Redesigning a minibinder for a Geobacillus Mrr domain protein

An arginine sits on a strand near two tryptophans, placing a positive charge beside a greasy patch. This site belongs to the target, a type IV restriction endonuclease Mrr domain-containing protein from Geobacillus. The starting design, a 66-residue minibinder, laid its second helix across the site while its first helix touched a loop at one edge. All structures and binding effects described here came from computation, and none was measured.

Target sequence: MEFEQLVYLYLKSTGWQPIKTPEAKDGGVDIVVTNKADGLKIAVQVKHYYRSKSQVTVKDIRELDSAKKNHGCIGTWFITSGTFTNAALVEADMRKMRTSDITYVETKILPWREHQARKHQKSHS

Starting binder: MSKETRRLKRRLAEAEAKLAEARATMKELKKMPPSQSMGKRIETANIITDLMLEIAELEMLIEEAQ

Co-folded model of the target and the binder:
């Protein structure tokens, strides 16, 4: 399963209504999540680092923050399978951007996937 | 019901109450001009997001404890 698809399904399971954005439409936002109860819209960028220790940079943070306006989003959330530079974290905090790195993936997203897999096996037994 | 499940359900109820409060706050903020409320709306949106994620995790943990 591709990393972006994993994040999409995770967001859907937590009560959001995620919509994938087409690559050709506007770089910098991969998913827009909405919530009917309060009308929130959050621009989500997903960055997967295969076989690499590359980090999300300040420039990446600025790009997502700038792109959110094209999608009418009040909030921003950057999710990576890698890490953020310290400067990127400072920039995200100043912009009130939510950040989730490999630790979040390992402690929140992957356990959710394992839970879903156990539920699927139990329902087939 | 186990002590663990009872504690998880209590935390779930508390998070649900806080989420309702945060959503009520957002509703009131949206009655104000954006120039006066946008910073607080963003903060409240992040609080709502935190609570939704917490609730989803608590629900998963309760299912696993049963």

Each variant was built on the best design so far and compared with it. Changes were always made in the binder, and the contact partners named are always the target's.

The first variant was Arg41Met/Leu53Asp. Arg41 had rested against target Ile74, and Leu53 against Tyr10, Thr14 and Trp77. Carrying these changes, the binder was predicted to bind better, and both were kept. Met41 still met Ile74, while Asp53 hydrogen-bonded to Tyr10 and Tyr104 and formed a salt bridge with Arg98, the arginine on the strand. Tyrosine hydroxyls can make an aromatic patch welcoming to a carboxylate, which may explain the gain, though neither change was tested alone.

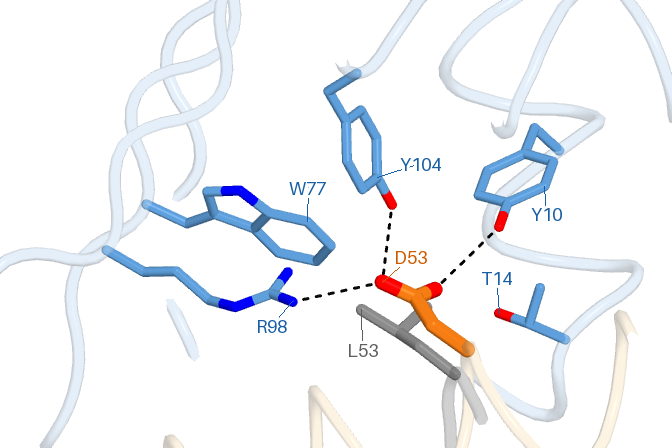
Leu53Asp among target Tyr10, Thr14, Trp77, Arg98 and Tyr104, with the old side chain gray, the new one orange and target residues blue. The close-ups each come from a single predicted structure, whose polar contacts are dashed; the text follows the consensus of the predictions, so the two can differ.

Glu43Asp/Glu63Lys altered one glutamate that touched target Lys96 and another that bonded to His115 and Lys119. In the model, the pair probably impaired binding severely, and it was dropped. No reliable pose emerged. Placing a lysine beside Lys119 could have turned attraction into repulsion.

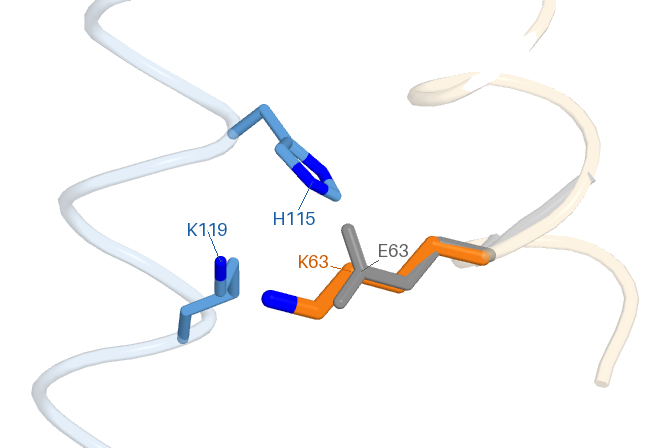
Glu63Lys beside target His115 and Lys119, with the variant laid onto the earlier pose.

Arg23Ser/Glu63Gln neutralized that same Glu63 and removed an arginine that bonded to target Asn35 and Asp38 and leaned on Ala37. The changes were expected to weaken binding greatly. Neither new residue held a lasting contact, and the binder shifted, losing packing against target Leu40. Giving up salt bridges at both ends of the interface likely loosened it.

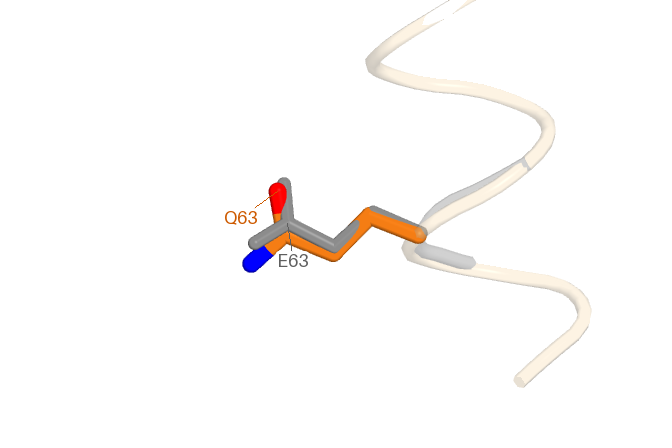
Glu63Gln, with the old binder laid onto the new pose and no target residue near enough to draw.

Arg23Pro/Ala56Val replaced the same arginine, along with an alanine that lay against target Thr14. With these changes, the binder was predicted to bind worse. It adopted a different pose, with Pro23 against Arg118 and Val56 grazing His120. Proline cannot donate a backbone hydrogen bond, so it may have disturbed the first helix.

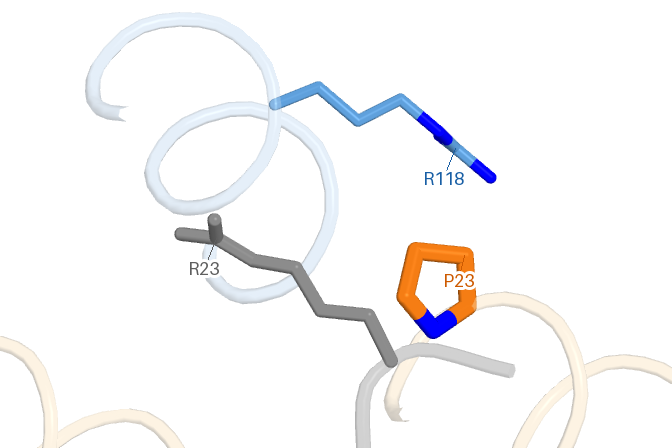
Arg23Pro and target Arg118, with the old binder laid onto the new pose.

Next came Asn46Gln/Thr49Trp. Asn46 had hydrogen-bonded to the backbone of target Lys96, and Thr49 had nestled against Trp16, Trp77 and Arg98. The pair probably cost a great deal of modelled binding. Gln46 kept the backbone bond, Trp49 exchanged Trp77 for target Ile42, and binder Arg23 let go of Asn35 and Asp38. The indole may have been too bulky for the threonine's place.

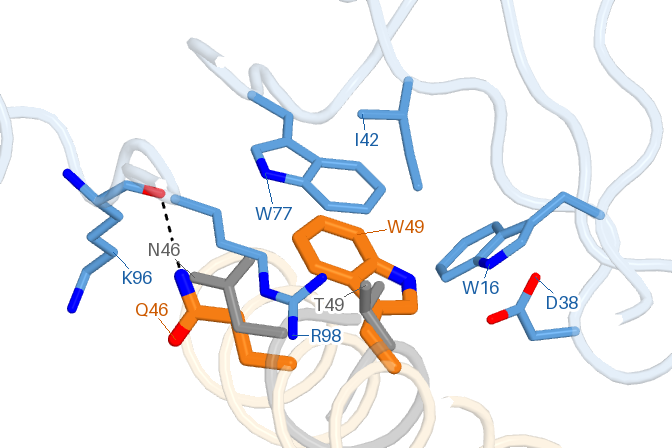
Thr49Trp and Asn46Gln with target Trp16, Asp38, Ile42, Trp77, Lys96 and Arg98.

Arg23Lys/Met41Phe changed the arginine facing target Asn35 and Asp38 and the methionine on Ile74. It was expected to weaken binding sharply. Lys23 touched only Ala37, and Phe41 settled on Leu40, which binder Ala45 and Ile48 no longer reached. The rigid ring may have propped the helix away from the target.

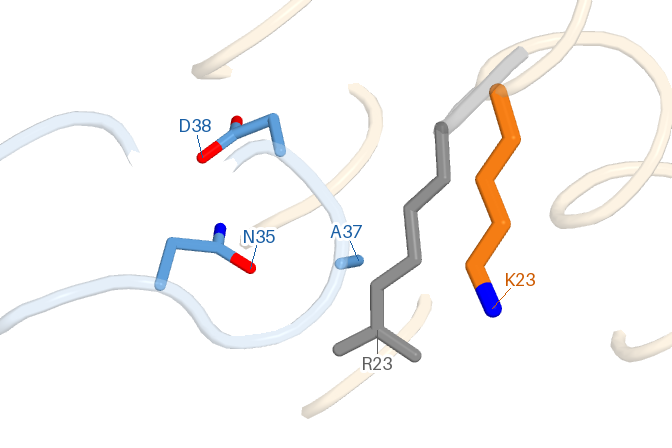
Arg23Lys beside target Asn35, Ala37 and Asp38.

Arg23Lys/Ile48Asn repeated the lysine and replaced an isoleucine that touched target Leu40. Carrying both, the binder was modelled as binding worse. Lys23 again reached only Ala37, while Asn48 hydrogen-bonded to Asp38. That bond apparently did not repay the lost packing and arginine contacts, and the first variant remained the best design so far.

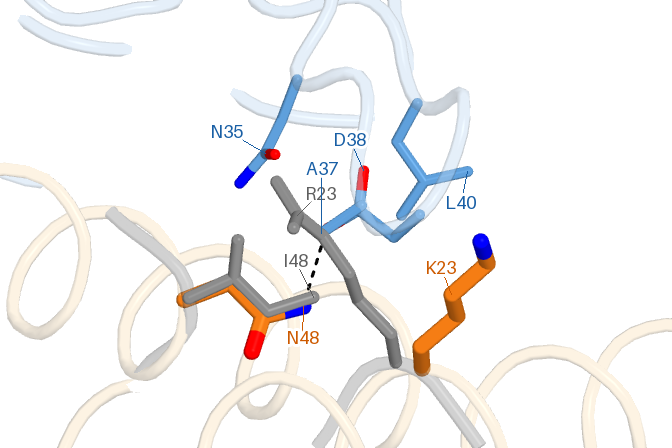
Arg23Lys and Ile48Asn with target Asn35, Ala37, Asp38 and Leu40.

Ala45Leu/Met52Phe changed an alanine on target Leu40 and a methionine on Gly15 and Trp16. By the prediction, this probably improved binding, and both changes were carried forward. Leu45 reached target Leu40, Ile42 and Ile74, and Phe52 lay over Gly15 and Trp16. Fuller coverage of these nonpolar surfaces is a plausible reason, though the credit cannot be divided. Elsewhere in the binder, Met26 met Asp38 and Asn46 bonded to Arg98. Arg23 lost its bonds to Asn35 and Asp38, suggesting that they were not indispensable.

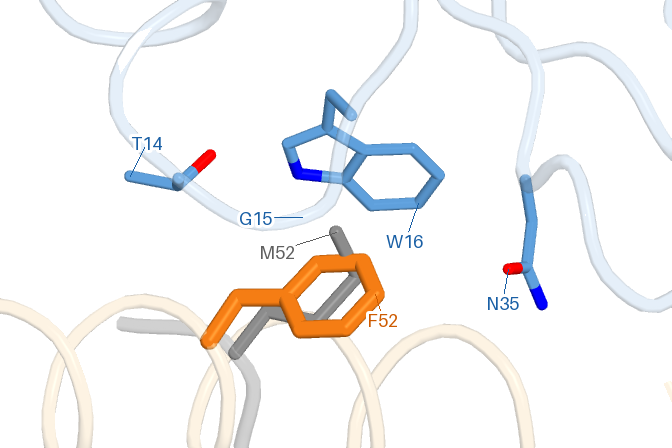
Met52Phe with target Thr14, Gly15, Trp16 and Asn35.

Gly39Ser/Ala56Ser involved a glycine with no regular partner and an alanine that now only brushed target Tyr10 and Thr14. It was expected to leave binding about as it was, and was not kept. Ser39 grazed Lys96, and Ser56 skimmed Tyr10, Ser13, Thr14 and Trp112. Such light contacts presumably added little.

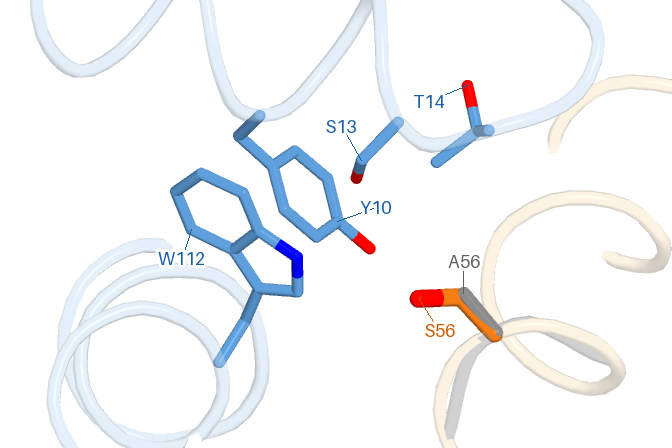
Ala56Ser near target Tyr10, Ser13, Thr14 and Trp112.

In Met26Asn/Ala65Leu, the methionine had rested on target Asp38 and Leu40, while the alanine had no lasting contact. With this pair, the binder was predicted to bind far worse, and it could not be placed with confidence. A short polar side chain may have been a poor cover for Leu40, but there were no new contacts to check that against.

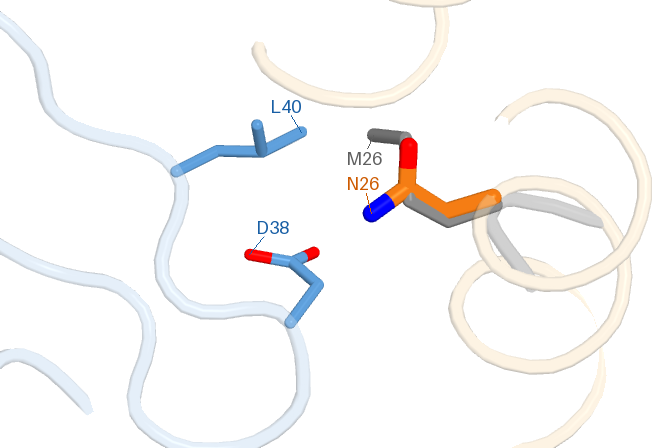
Met26Asn near target Asp38 and Leu40, with the variant laid onto the earlier pose.

Asp50Ser/Glu64Val removed two acids. Asp50 had paired with target Arg98, and Glu64 with Arg118 and His115. The changes probably did heavy damage to computed binding. The binder took another pose, in which neither new residue found a steady partner. The two salt bridges may have helped hold the helix in register.

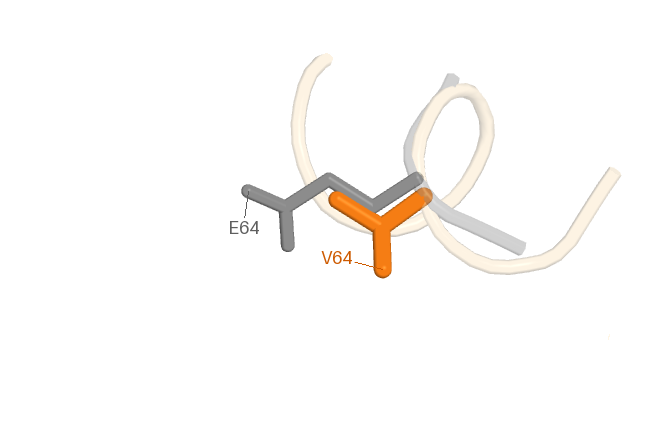
Glu64Val, with the old binder laid onto the new pose and no target residue close enough to show.

Lys30Glu/Asp53Glu changed a lysine that bonded to the backbone of target Asp38, and the aspartate that bridged Tyr10 and Tyr104. It was expected to weaken binding greatly. Glu30, unable to donate the lysine's hydrogen bond, hardly touched Asp38. Glu53 kept Tyr104 and paired with Arg98 but lost Tyr10, and binder Asn46 lost its bond to Arg98. The longer acid may have upset this network, though the charge reversal could equally be responsible.

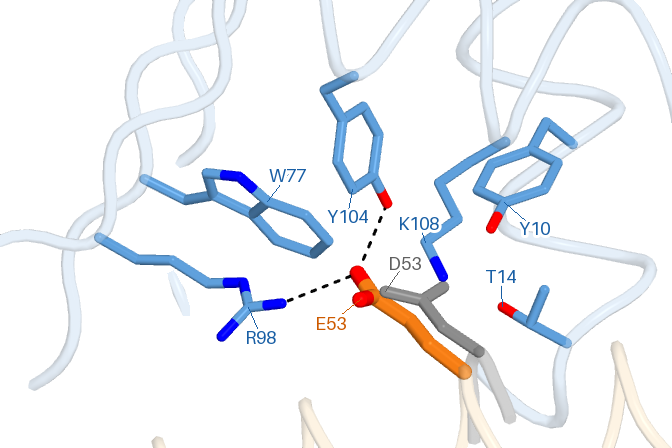
Asp53Glu among target Tyr10, Thr14, Trp77, Arg98, Tyr104 and Lys108.

Asp50Trp/Glu57Asp altered the salt-bridge partners of target Arg98 and Lys108. Carrying it, the binder was predicted to bind much worse, with no dependable pose. Tryptophan brought bulk without charge, and the shorter acid may have fallen short of Lys108.

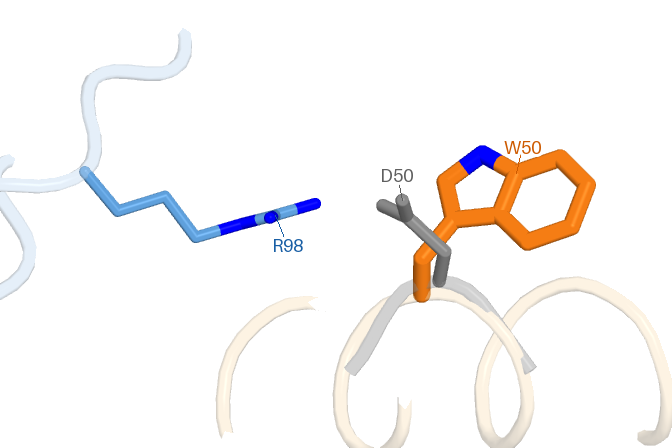
Asp50Trp beside target Arg98, with the variant laid onto the earlier pose.

In Ile42Gln/Glu63Leu, the binder's isoleucine had leaned on target Lys96, and its glutamate had held His115 and Lys119. The pair probably impaired binding in the model. Gln42 stayed on Lys96 and bonded to the backbone of Ile74, and binder Glu43 gained a salt bridge with Lys96. However, Leu63 only brushed His115, and binder Asn46 lost its bond to Arg98. The losses seem to have outweighed the gains.

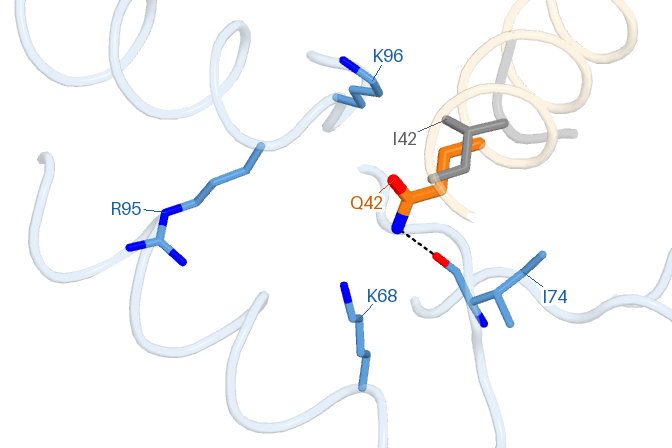
Ile42Gln with target Lys68, Ile74, Arg95 and Lys96.

Phe52Pro/Glu64Ser replaced the ring on target Gly15 and Trp16 and the acid on His115 and Arg118. It was expected to weaken binding severely. Pro52 scarcely reached Thr14, and Ser64 made only a glancing contact with His115. Beyond giving up packing and a salt bridge, the variant may have suffered from a proline in mid-helix.

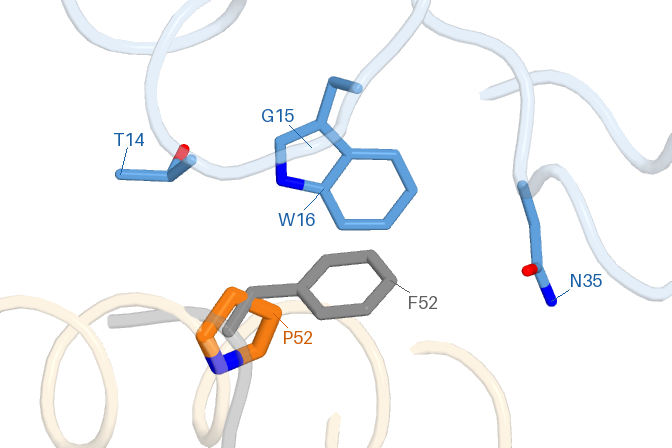
Phe52Pro with target Thr14, Gly15, Trp16 and Asn35.

Asn46Glu/Phe52Leu changed that ring again, together with the asparagine bonded to target Arg98. With these changes, predicted binding was far worse. The binder moved to another pose, with Glu46 at target His48 and Tyr50, and Leu52 at Arg113 and Glu114. Those contacts do not explain why the earlier pose was lost.

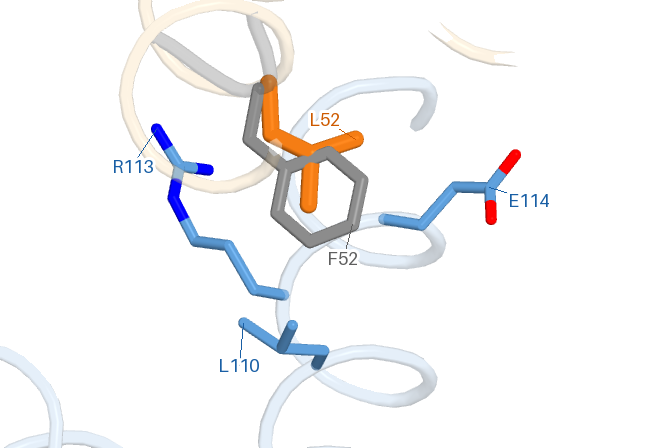
Phe52Leu near target Leu110, Arg113 and Glu114, with the old binder laid onto the new pose.

Glu63Ala/Glu64Asp shortened both glutamates that held target His115, Arg118 and Lys119. This probably impaired modelled binding by a wide margin. The pose changed, and neither new residue kept a stable contact. Asp64 retained its charge, so reach may matter too, although losing Glu63 could have been enough.

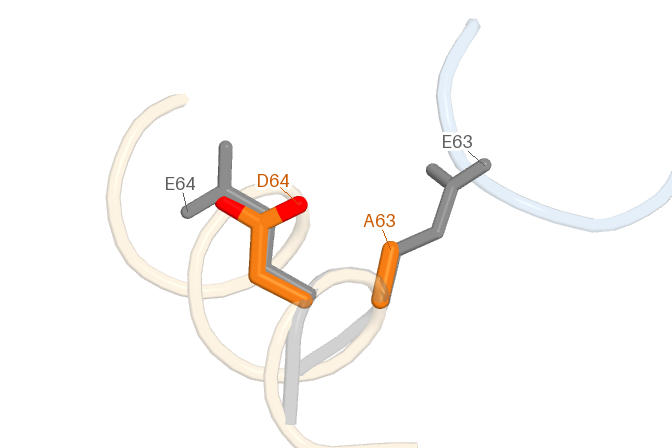
Glu63Ala and Glu64Asp, with the old binder laid onto the new pose and no target residue within drawing range.

The best design overall carried Arg41Met/Ala45Leu/Met52Phe/Leu53Asp. It was predicted to bind far better than the starting design, with a confidently modelled interface.

Final binder: MSKETRRLKRRLAEAEAKLAEARATMKELKKMPPSQSMGKMIETLNIITDLFDEIAELEMLIEEAQ

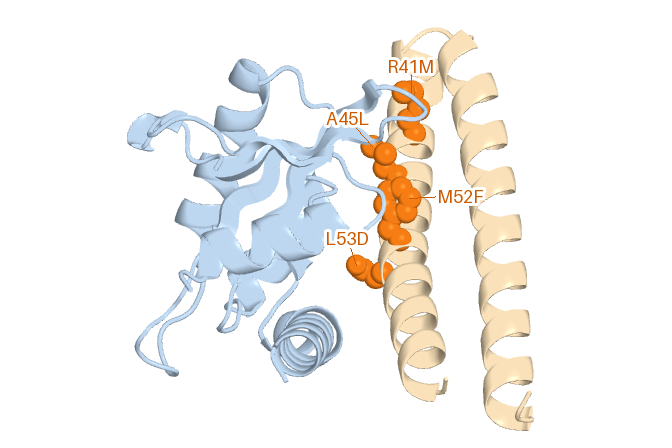
The whole final complex, with the target pale blue, the binder pale orange and side chains that differ from the start as orange spheres.

The predictions favored a binder that matched nonpolar and polar patches in turn. Along its second helix, that meant Met38, Met41 and Leu45 over the target's Leu40, Ile42 and Ile74, a compact Thr49 against Trp16 and Trp77, and an aromatic Phe52 over Gly15 and Trp16. Beside these, they favored Asn46 and Asp50 for target Arg98, a short acid at 53 between Tyr10 and Tyr104, and Glu57 for Lys108. At one end, binder Glu63 and Glu64 held target His115, Arg118 and Lys119, and every variant that altered either was predicted to bind worse. At the other, binder Met26 and Lys30 met the loop around target Asp38.

The predictions went against variants with prolines in the helices, tryptophan at binder position 49 or 50, polar replacements for the residues covering target Leu40, or the loss of acids facing the target's positive charges. Replacing binder Arg23 never came out ahead either. Because changes always came in pairs, these preferences at single positions remain inferences.